# Reshaping a nanobody against a DUF3240 protein

The target was a DUF3240 domain-containing protein from Pseudomonadota, possibly a single domain of it: MNQSLLTLICPPSLERPISTWLLEHEKISGFTTKQAYGHGSKPDTLDLIEQVEGRKKQIVFQIHVTSEIAEVIINDLKKDFKGTDIHYWLVPVIAAGQLDQL

The starting binder was a nanobody: QVQLVETGGGLVQAGGSLRLSCAASGSTSSIRAMGWFRQAPGKEREFVATIAWVGDLIYYADSVKGRFTISRDNGKNMVYLQMHSLKPEDTAIYYCAAINNYNMKDIEAHVYWGQGTQVTVSS

Predicted complex (target, then binder):
Amino acid sequence: MNQSLLTLICPPSLERPISTWLLEHEKISGFTTKQAYGHGSKPDTLDLIEQVEGRKKQIVFQIHVTSEIAEVIINDLKKDFKGTDIHYWLVPVIAAGQLDQL
Amino acid sequence: QVQLVETGGGLVQAGGSLRLSCAASGSTSSIRAMGWFRQAPGKEREFVATIAWVGDLIYYADSVKGRFTISRDNGKNMVYLQMHSLKPEDTAIYYCAAINNYNMKDIEAHVYWGQGTQVTVSS
């Protein structure tokens, strides 16, 4: 069974739409979010405070699923979030586990 | 099934204001966003404003930015469009619409539509 880490990057305004949408997918047992700053963003995507700081607030979603489920999620994102400012990438996971179930 | 009912349309002079309301009823748990489209005589229906049901994601058409404000009341299943500085070009039938995903500006993706309310702006 091939496992993957699907990472989504989005502006803060999309955090709640994406998180509620992910929780509605029964094949996704959970995900982690964190706040980040994107550097090197194009100036025309920045508000006034971001233009002064030279960085852009972002929300990062980390979704650990099988590679098959990751492809389903990506295709459903393309269908349900067309035209939105979401970037994604997929990274293979060599191993994963929970220590409290040993 | 979801039903959408618009209210608040009418006749107003240029520079005036109107507030449109849209009440959603029925099986509304699938709604992810609601908004407004409009259709002027002889023109295609066009996007005006939309708001996501969760969070603070809002989109406006460029032609109404700064003049129109969309808001929601989740407890009442209501969406409002406050229109200020109205122009004759804003004359149209305004339709409330709802969508089950976040393709919020895409007219073809909206699955529920109201019957529309007429807004007429006289010069």

The site combined a helical face of the target (S13, L14, R16, P17, T20, W21, E24) with helical K79 and D80 and the loop from F81 to T84. Initially, the binder's CDR1 paired R32 with E24, its CDR2 rested against R16 and P17, and its CDR3 reached P17, W21 and the stretch from K79 to K82. Numbering is sequential along each chain, without an antibody scheme.

Nothing was measured in the laboratory: all structures and effects on binding were computed. Each step was compared with the baseline, the best design up to that point.

## CDR3 and the target's K82 loop

The first step combined D106Q and A109E in CDR3. D106 had only grazed the target's K82, and A109 had no lasting contact. The predicted effect was positive, and the pair entered the baseline. Q106 packed against K82 and E109 formed a salt bridge with it, although binder N101 lost its hydrogen bond to D80 and binder Y102 its packing on W21. Lysine offers both a greasy stalk and a charged tip, which may explain the gain, but neither substitution was tested alone.

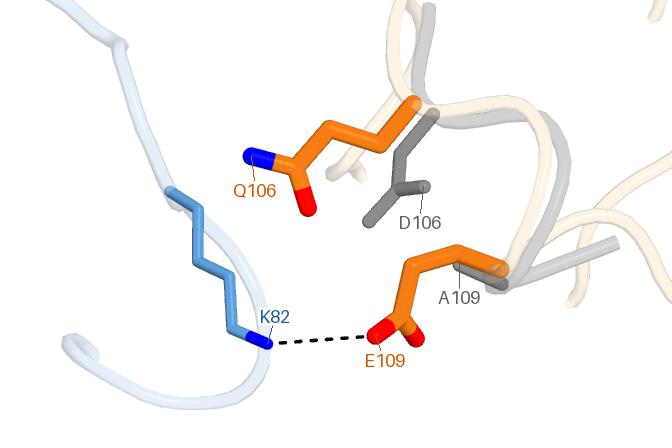
D106Q and A109E beside K82, with old side chains in gray, new ones in orange and target residues in blue. In every panel, a dashed line is a polar contact in that particular model; the text goes by what most predictions agree on, which may be fewer bonds.

Next came N103S. This CDR3 asparagine had hydrogen-bonded to the target backbone at K79, F81 and K82, packed on D80 and K82, and shared a backbone-to-backbone bond with D80. Serine had a positive predicted effect and was kept. It bonded to the backbone at K79, D80 and K82, retaining the main-chain link and the K82 packing. A short hydroxyl side chain probably fitted this turn of backbone more comfortably than an amide.

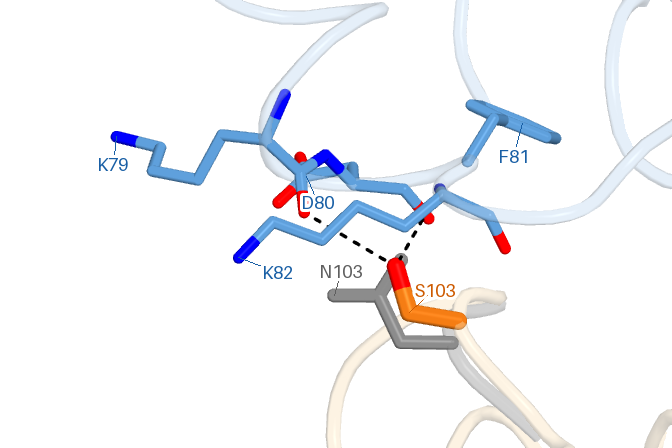
N103S with target K79, D80, F81 and K82.

## CDR2 and CDR3 around the target's P17

L57G removed a CDR2 side chain that had lain across the target's S13, L14 and P17. The predicted effect was strongly negative, leaving the baseline unchanged. The variant could not be placed reliably on the target. Glycine offers no side chain to cover this largely nonpolar patch, and it may also have loosened the loop.

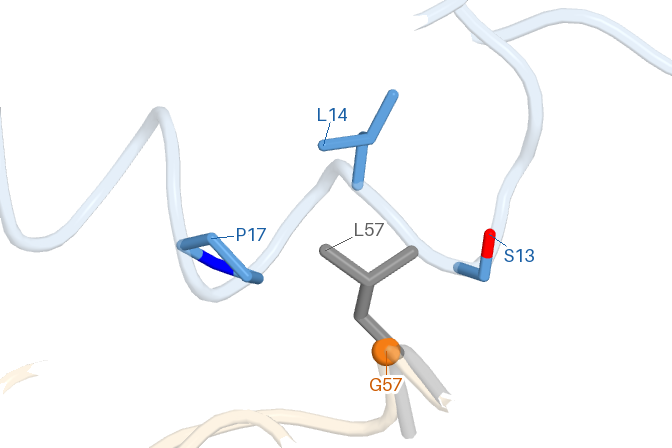
L57G with target S13, L14 and P17.

N101P, Y102F and E108D were then made together in CDR3. In the baseline, N101 packed on the target's D80, Y102 packed on P17 and F81 and bonded to D80 through its backbone, and E108 formed a salt bridge with K82. The set was dropped for a large negative predicted effect, with no dependable binding mode. Proline could have distorted the backbone next to D80, and aspartate has less reach than glutamate, but the causes could not be separated.

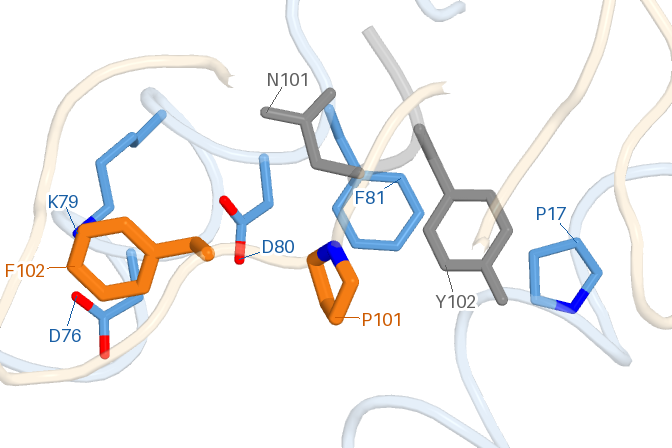
Y102F and N101P with target P17, K79, D80 and F81.

In CDR2, A52M, G55Q and Y59S altered residues that only brushed the target, at P17, R16 and G83/T84 respectively. Their joint predicted effect was sharply negative, and they were discarded. No convincing complex emerged. Even a light contact may leave little spare room, so the larger methionine and glutamine could have crowded the helix.

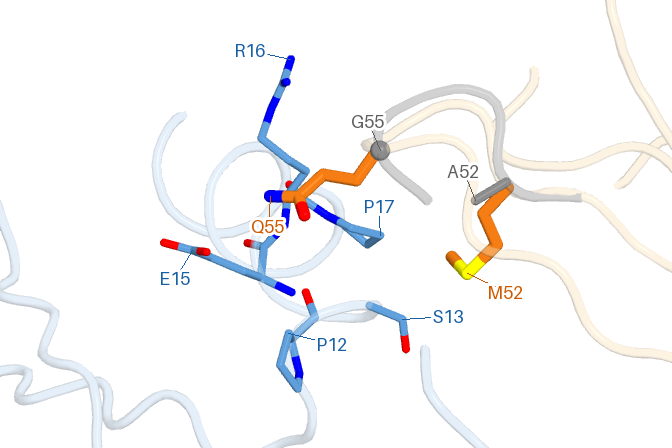
G55Q and A52M near target S13, R16 and P17.

Y102F was then tried alone, removing the hydroxyl from the binder ring that lay against the target's P17 and F81. The predicted effect was strongly negative, so tyrosine stayed. The model no longer settled on an orientation. The contacts did not explain this, since phenylalanine retains both the ring and the backbone that had made them.

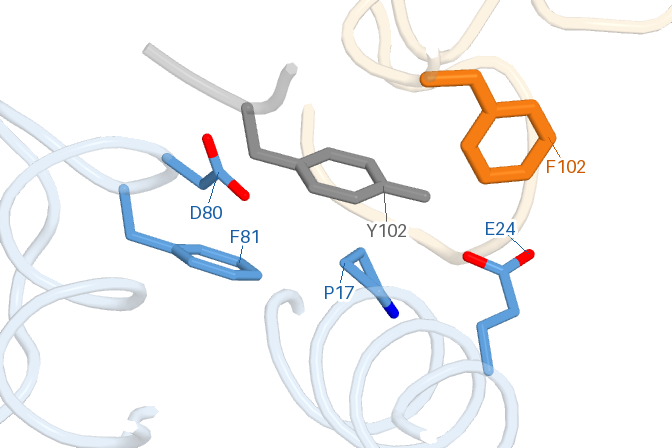
Y102F with target P17, E24, D80 and F81.

## The interface rim and the helical patch

The following step joined W53L in CDR2 to the CDR3 reversions Q106D and E109A. In the current baseline, Q106 just skimmed the target's K82 and G83, while W53 and E109 had no persistent contact. A large negative predicted effect ruled the combination out, and its placement was uncertain. Undoing the earlier gain near K82 was a plausible cause, though W53L confounded the comparison.

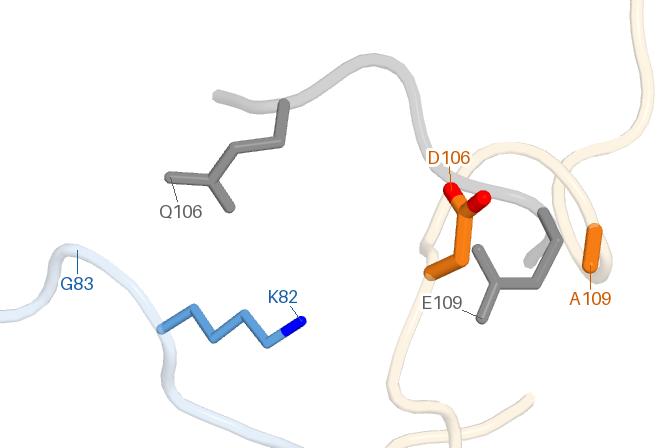
Q106D and E109A near target K82 and G83.

L57S, Y59N and Q106R changed the binder leucine covering S13, L14 and P17, along with residues lightly touching the target's K82 to T84 loop. Here the predicted effect was heavily negative, and none was retained. No trustworthy pose was found. Serine probably covered the helix poorly, and arginine may have brought an unwelcome positive charge near K82.

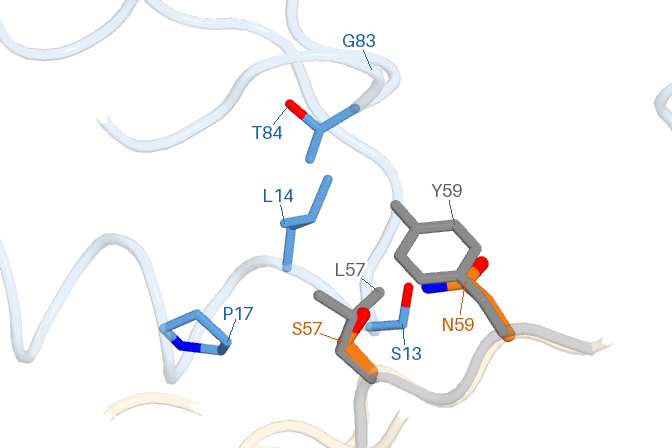
L57S and Y59N with target S13, L14, P17, G83 and T84.

A52I, V54Y and L57F enlarged CDR2 residues around the target's P17, which A52 had grazed and both V54 and L57 had packed against. The baseline stood, as the predicted effect was strongly negative. The model could not dock the variant with confidence. Together, the bulkier side chains may have overfilled the space, suggesting that shape mattered as well as hydrophobicity.

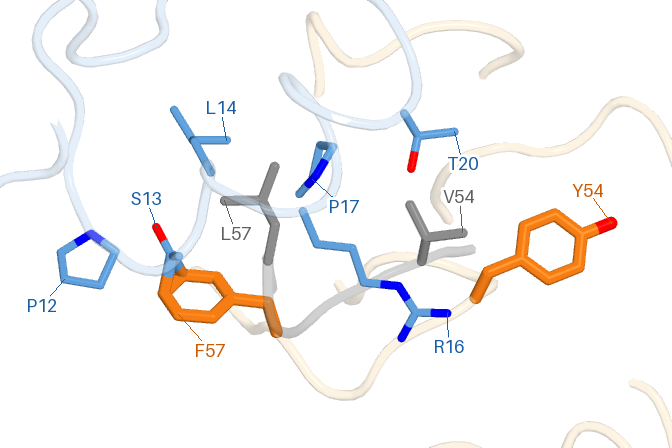
L57F and V54Y with target S13, L14, R16, P17 and T20.

V54T and L57D made those same binder contacts with the helix polar. This pair also had a large negative predicted effect and was set aside, with no well-defined complex. Threonine resembles valine in shape, but burying its hydroxyl, and especially aspartate's charge, against P17 and L14 would probably be costly.

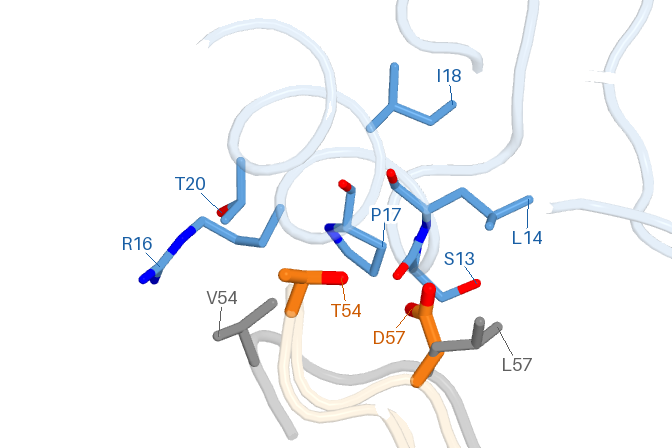
L57D and V54T with target S13, L14, R16, P17 and T20.

Another step combined G55D in CDR2 with N101H and Q106S in CDR3. G55 had been in faint contact with the target's R16, N101 had packed on D80, and Q106 had brushed K82 and G83. The predicted effect proved strongly negative, and the baseline was kept. Without a reliable pose, there was no evidence that D55 paired with R16. The loop may have needed glycine's flexibility, though either CDR3 substitution could have been responsible.

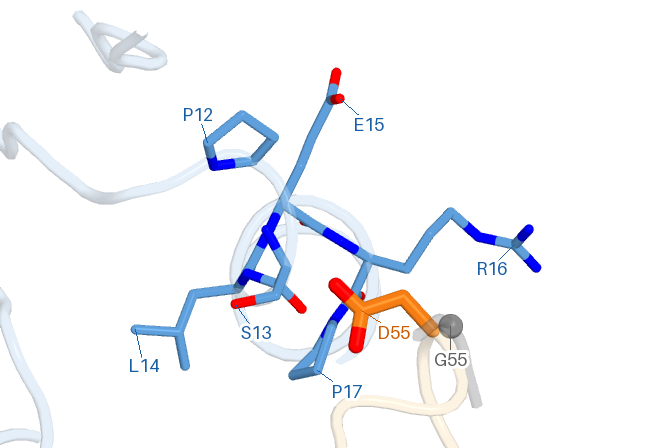
G55D near target S13, E15, R16 and P17.

## The E24 contact and the CDR3 core

R32L, Y102F and S103Y touched the binder's salt bridge to E24, its ring against P17 and F81, and its serine bonded to the backbone around D80. Their predicted effect was deeply negative, and they were not adopted. The binding mode became uncertain. Leucine cannot form a salt bridge, tyrosine was probably too large for the serine's niche, and Y102F had already fared badly alone in this baseline.

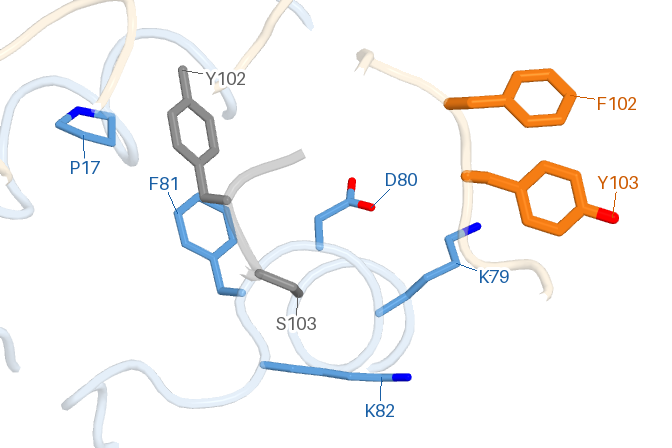
Y102F and S103Y with target P17 and K79 to K82.

R32K, Y102F and V111D revisited the E24 salt bridge and the ring on P17 and F81, and changed a CDR3 valine with no regular target contact. The predicted effect was positive, making this the new baseline.

K32 kept the salt bridge, F102 kept tyrosine's contacts, and D111 stayed clear of the target. Binder N101 regained its hydrogen bond to D80, and binder K105 gained one to the G83 backbone. R32K, V111D or both may have shifted how CDR3 sat, accommodating phenylalanine. A substitution that was unfavorable alone could thus belong to a favorable combination.

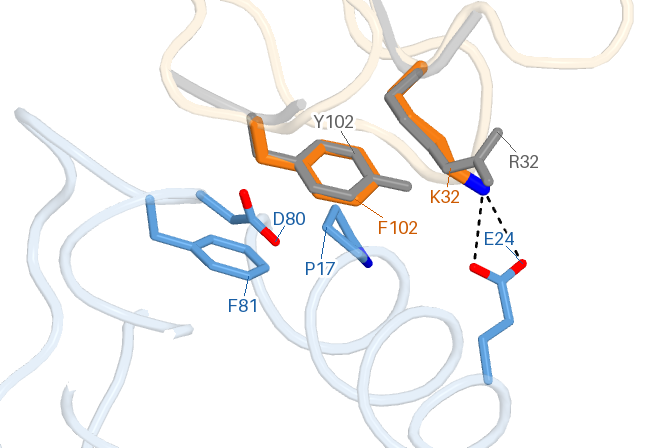
Y102F and R32K with target P17, E24, D80 and F81.

## Across the binding loops

V54L and D56S altered neighboring CDR2 positions, where V54 packed on the target's P17 and D56 lightly met S13. They were rejected for a strongly negative predicted effect, and no credible pose remained. Leucine may have been too long for valine's space, or D56 may have helped shape the loop.

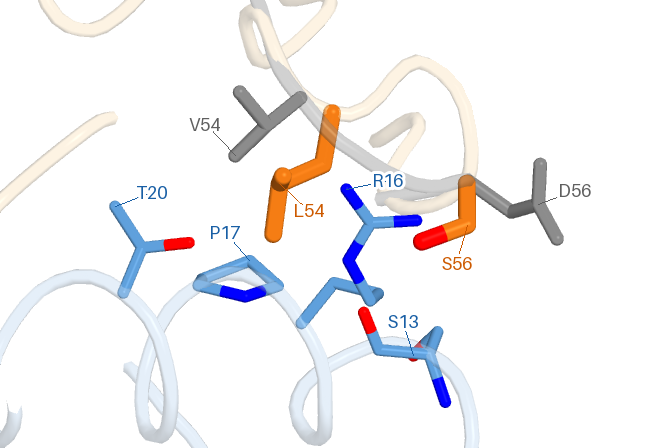
V54L and D56S with target S13, R16, P17 and T20.

G55A, K105P and Q106A followed. Binder G55 had grazed R16, K105 had packed on G83 and bonded to its backbone, and Q106 had packed on K82. With a large negative predicted effect, the set went no further. Its position on the target was unresolved. Proline may have bent CDR3 away from G83, while alanine offered K82 less surface.

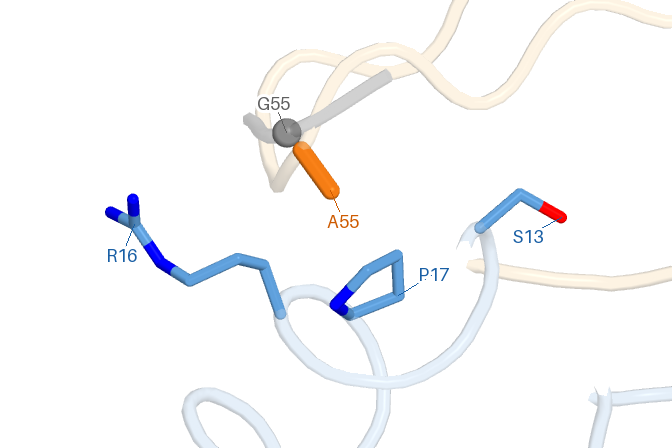
G55A near target S13, R16 and P17.

K32R, G55D and S103G changed the binder's partner for E24, the glycine near R16, and the serine that now bonded to the target backbone from K79 through K82. The predicted effect was strongly negative, so the baseline held. No clear docking arrangement appeared. Arginine had paired with E24 before, making the lost serine hydroxyl or the replaced glycine likelier explanations.

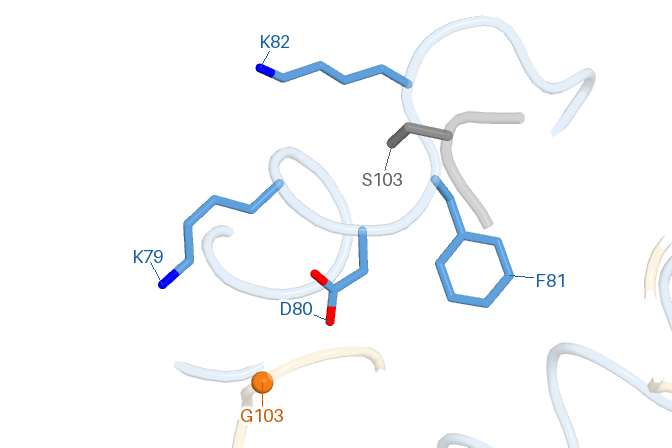
S103G with target K79, D80, F81 and K82.

W53L in CDR2 was then combined with I107L and H110Y in CDR3, all at positions without sustained target contact. The predicted effect was positive, and all were carried forward. The new side chains made no lasting target contact either, so any benefit was presumably indirect, perhaps through loop shape. W53L had also appeared in an unfavorable set, and its own contribution remained unknown.

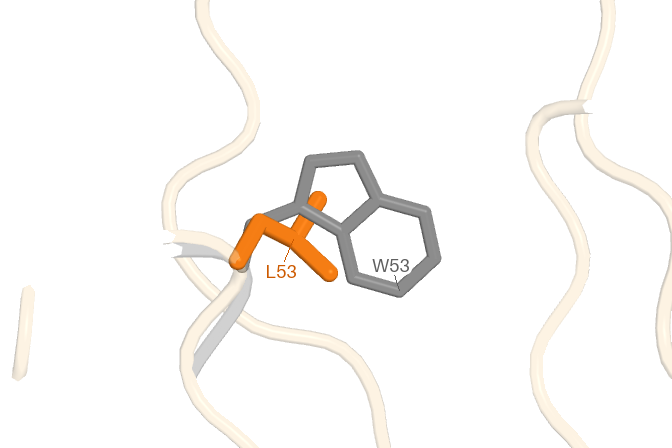
W53L, with no target residue close enough to be drawn.

## What the target wants from a binder

That step produced the best design overall, with a confidently modelled interface and a large positive predicted effect relative to the start: QVQLVETGGGLVQAGGSLRLSCAASGSTSSIKAMGWFRQAPGKEREFVATIALVGDLIYYADSVKGRFTISRDNGKNMVYLQMHSLKPEDTAIYYCAAINNFSMKQLEEYDYWGQGTQVTVSS

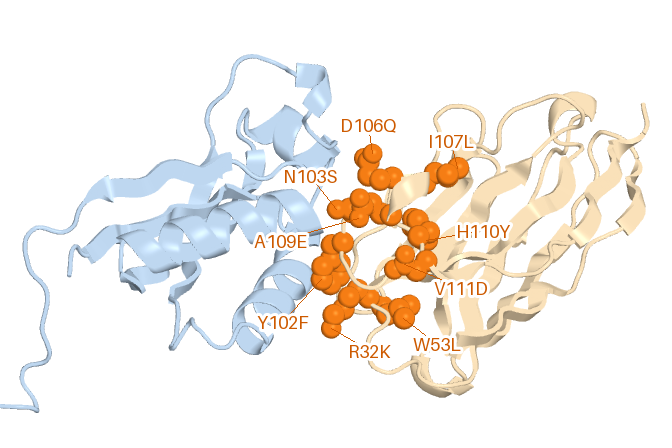
The final complex, with the target in pale blue, the binder in pale orange and side chains that differ from the start as orange spheres.

On the target's helical face, the predictions favored a positive side chain at binder position 32, opposite E24, and medium-sized aliphatic residues, V54 and L57, around P17. Position 102 supplied an aromatic ring against P17 and F81, with the choice of tyrosine or phenylalanine depending on other substitutions.

Around the target's K79 to K82, they favored a small hydrogen-bonding serine at 103, alongside N101 and the backbone of 102 engaging D80. The target's K82 was met by packing from Q106 and by a nearby glutamate, E109 in the final design.

The clearest thing to avoid was stripping the side chain from L57. With less certainty, because the substitutions came in groups, the predictions also disfavored polar or bulkier residues at 54 and 57, replacing G55, proline at 101 or 105, losing the charge at 32, and either a large ring or no side chain at 103.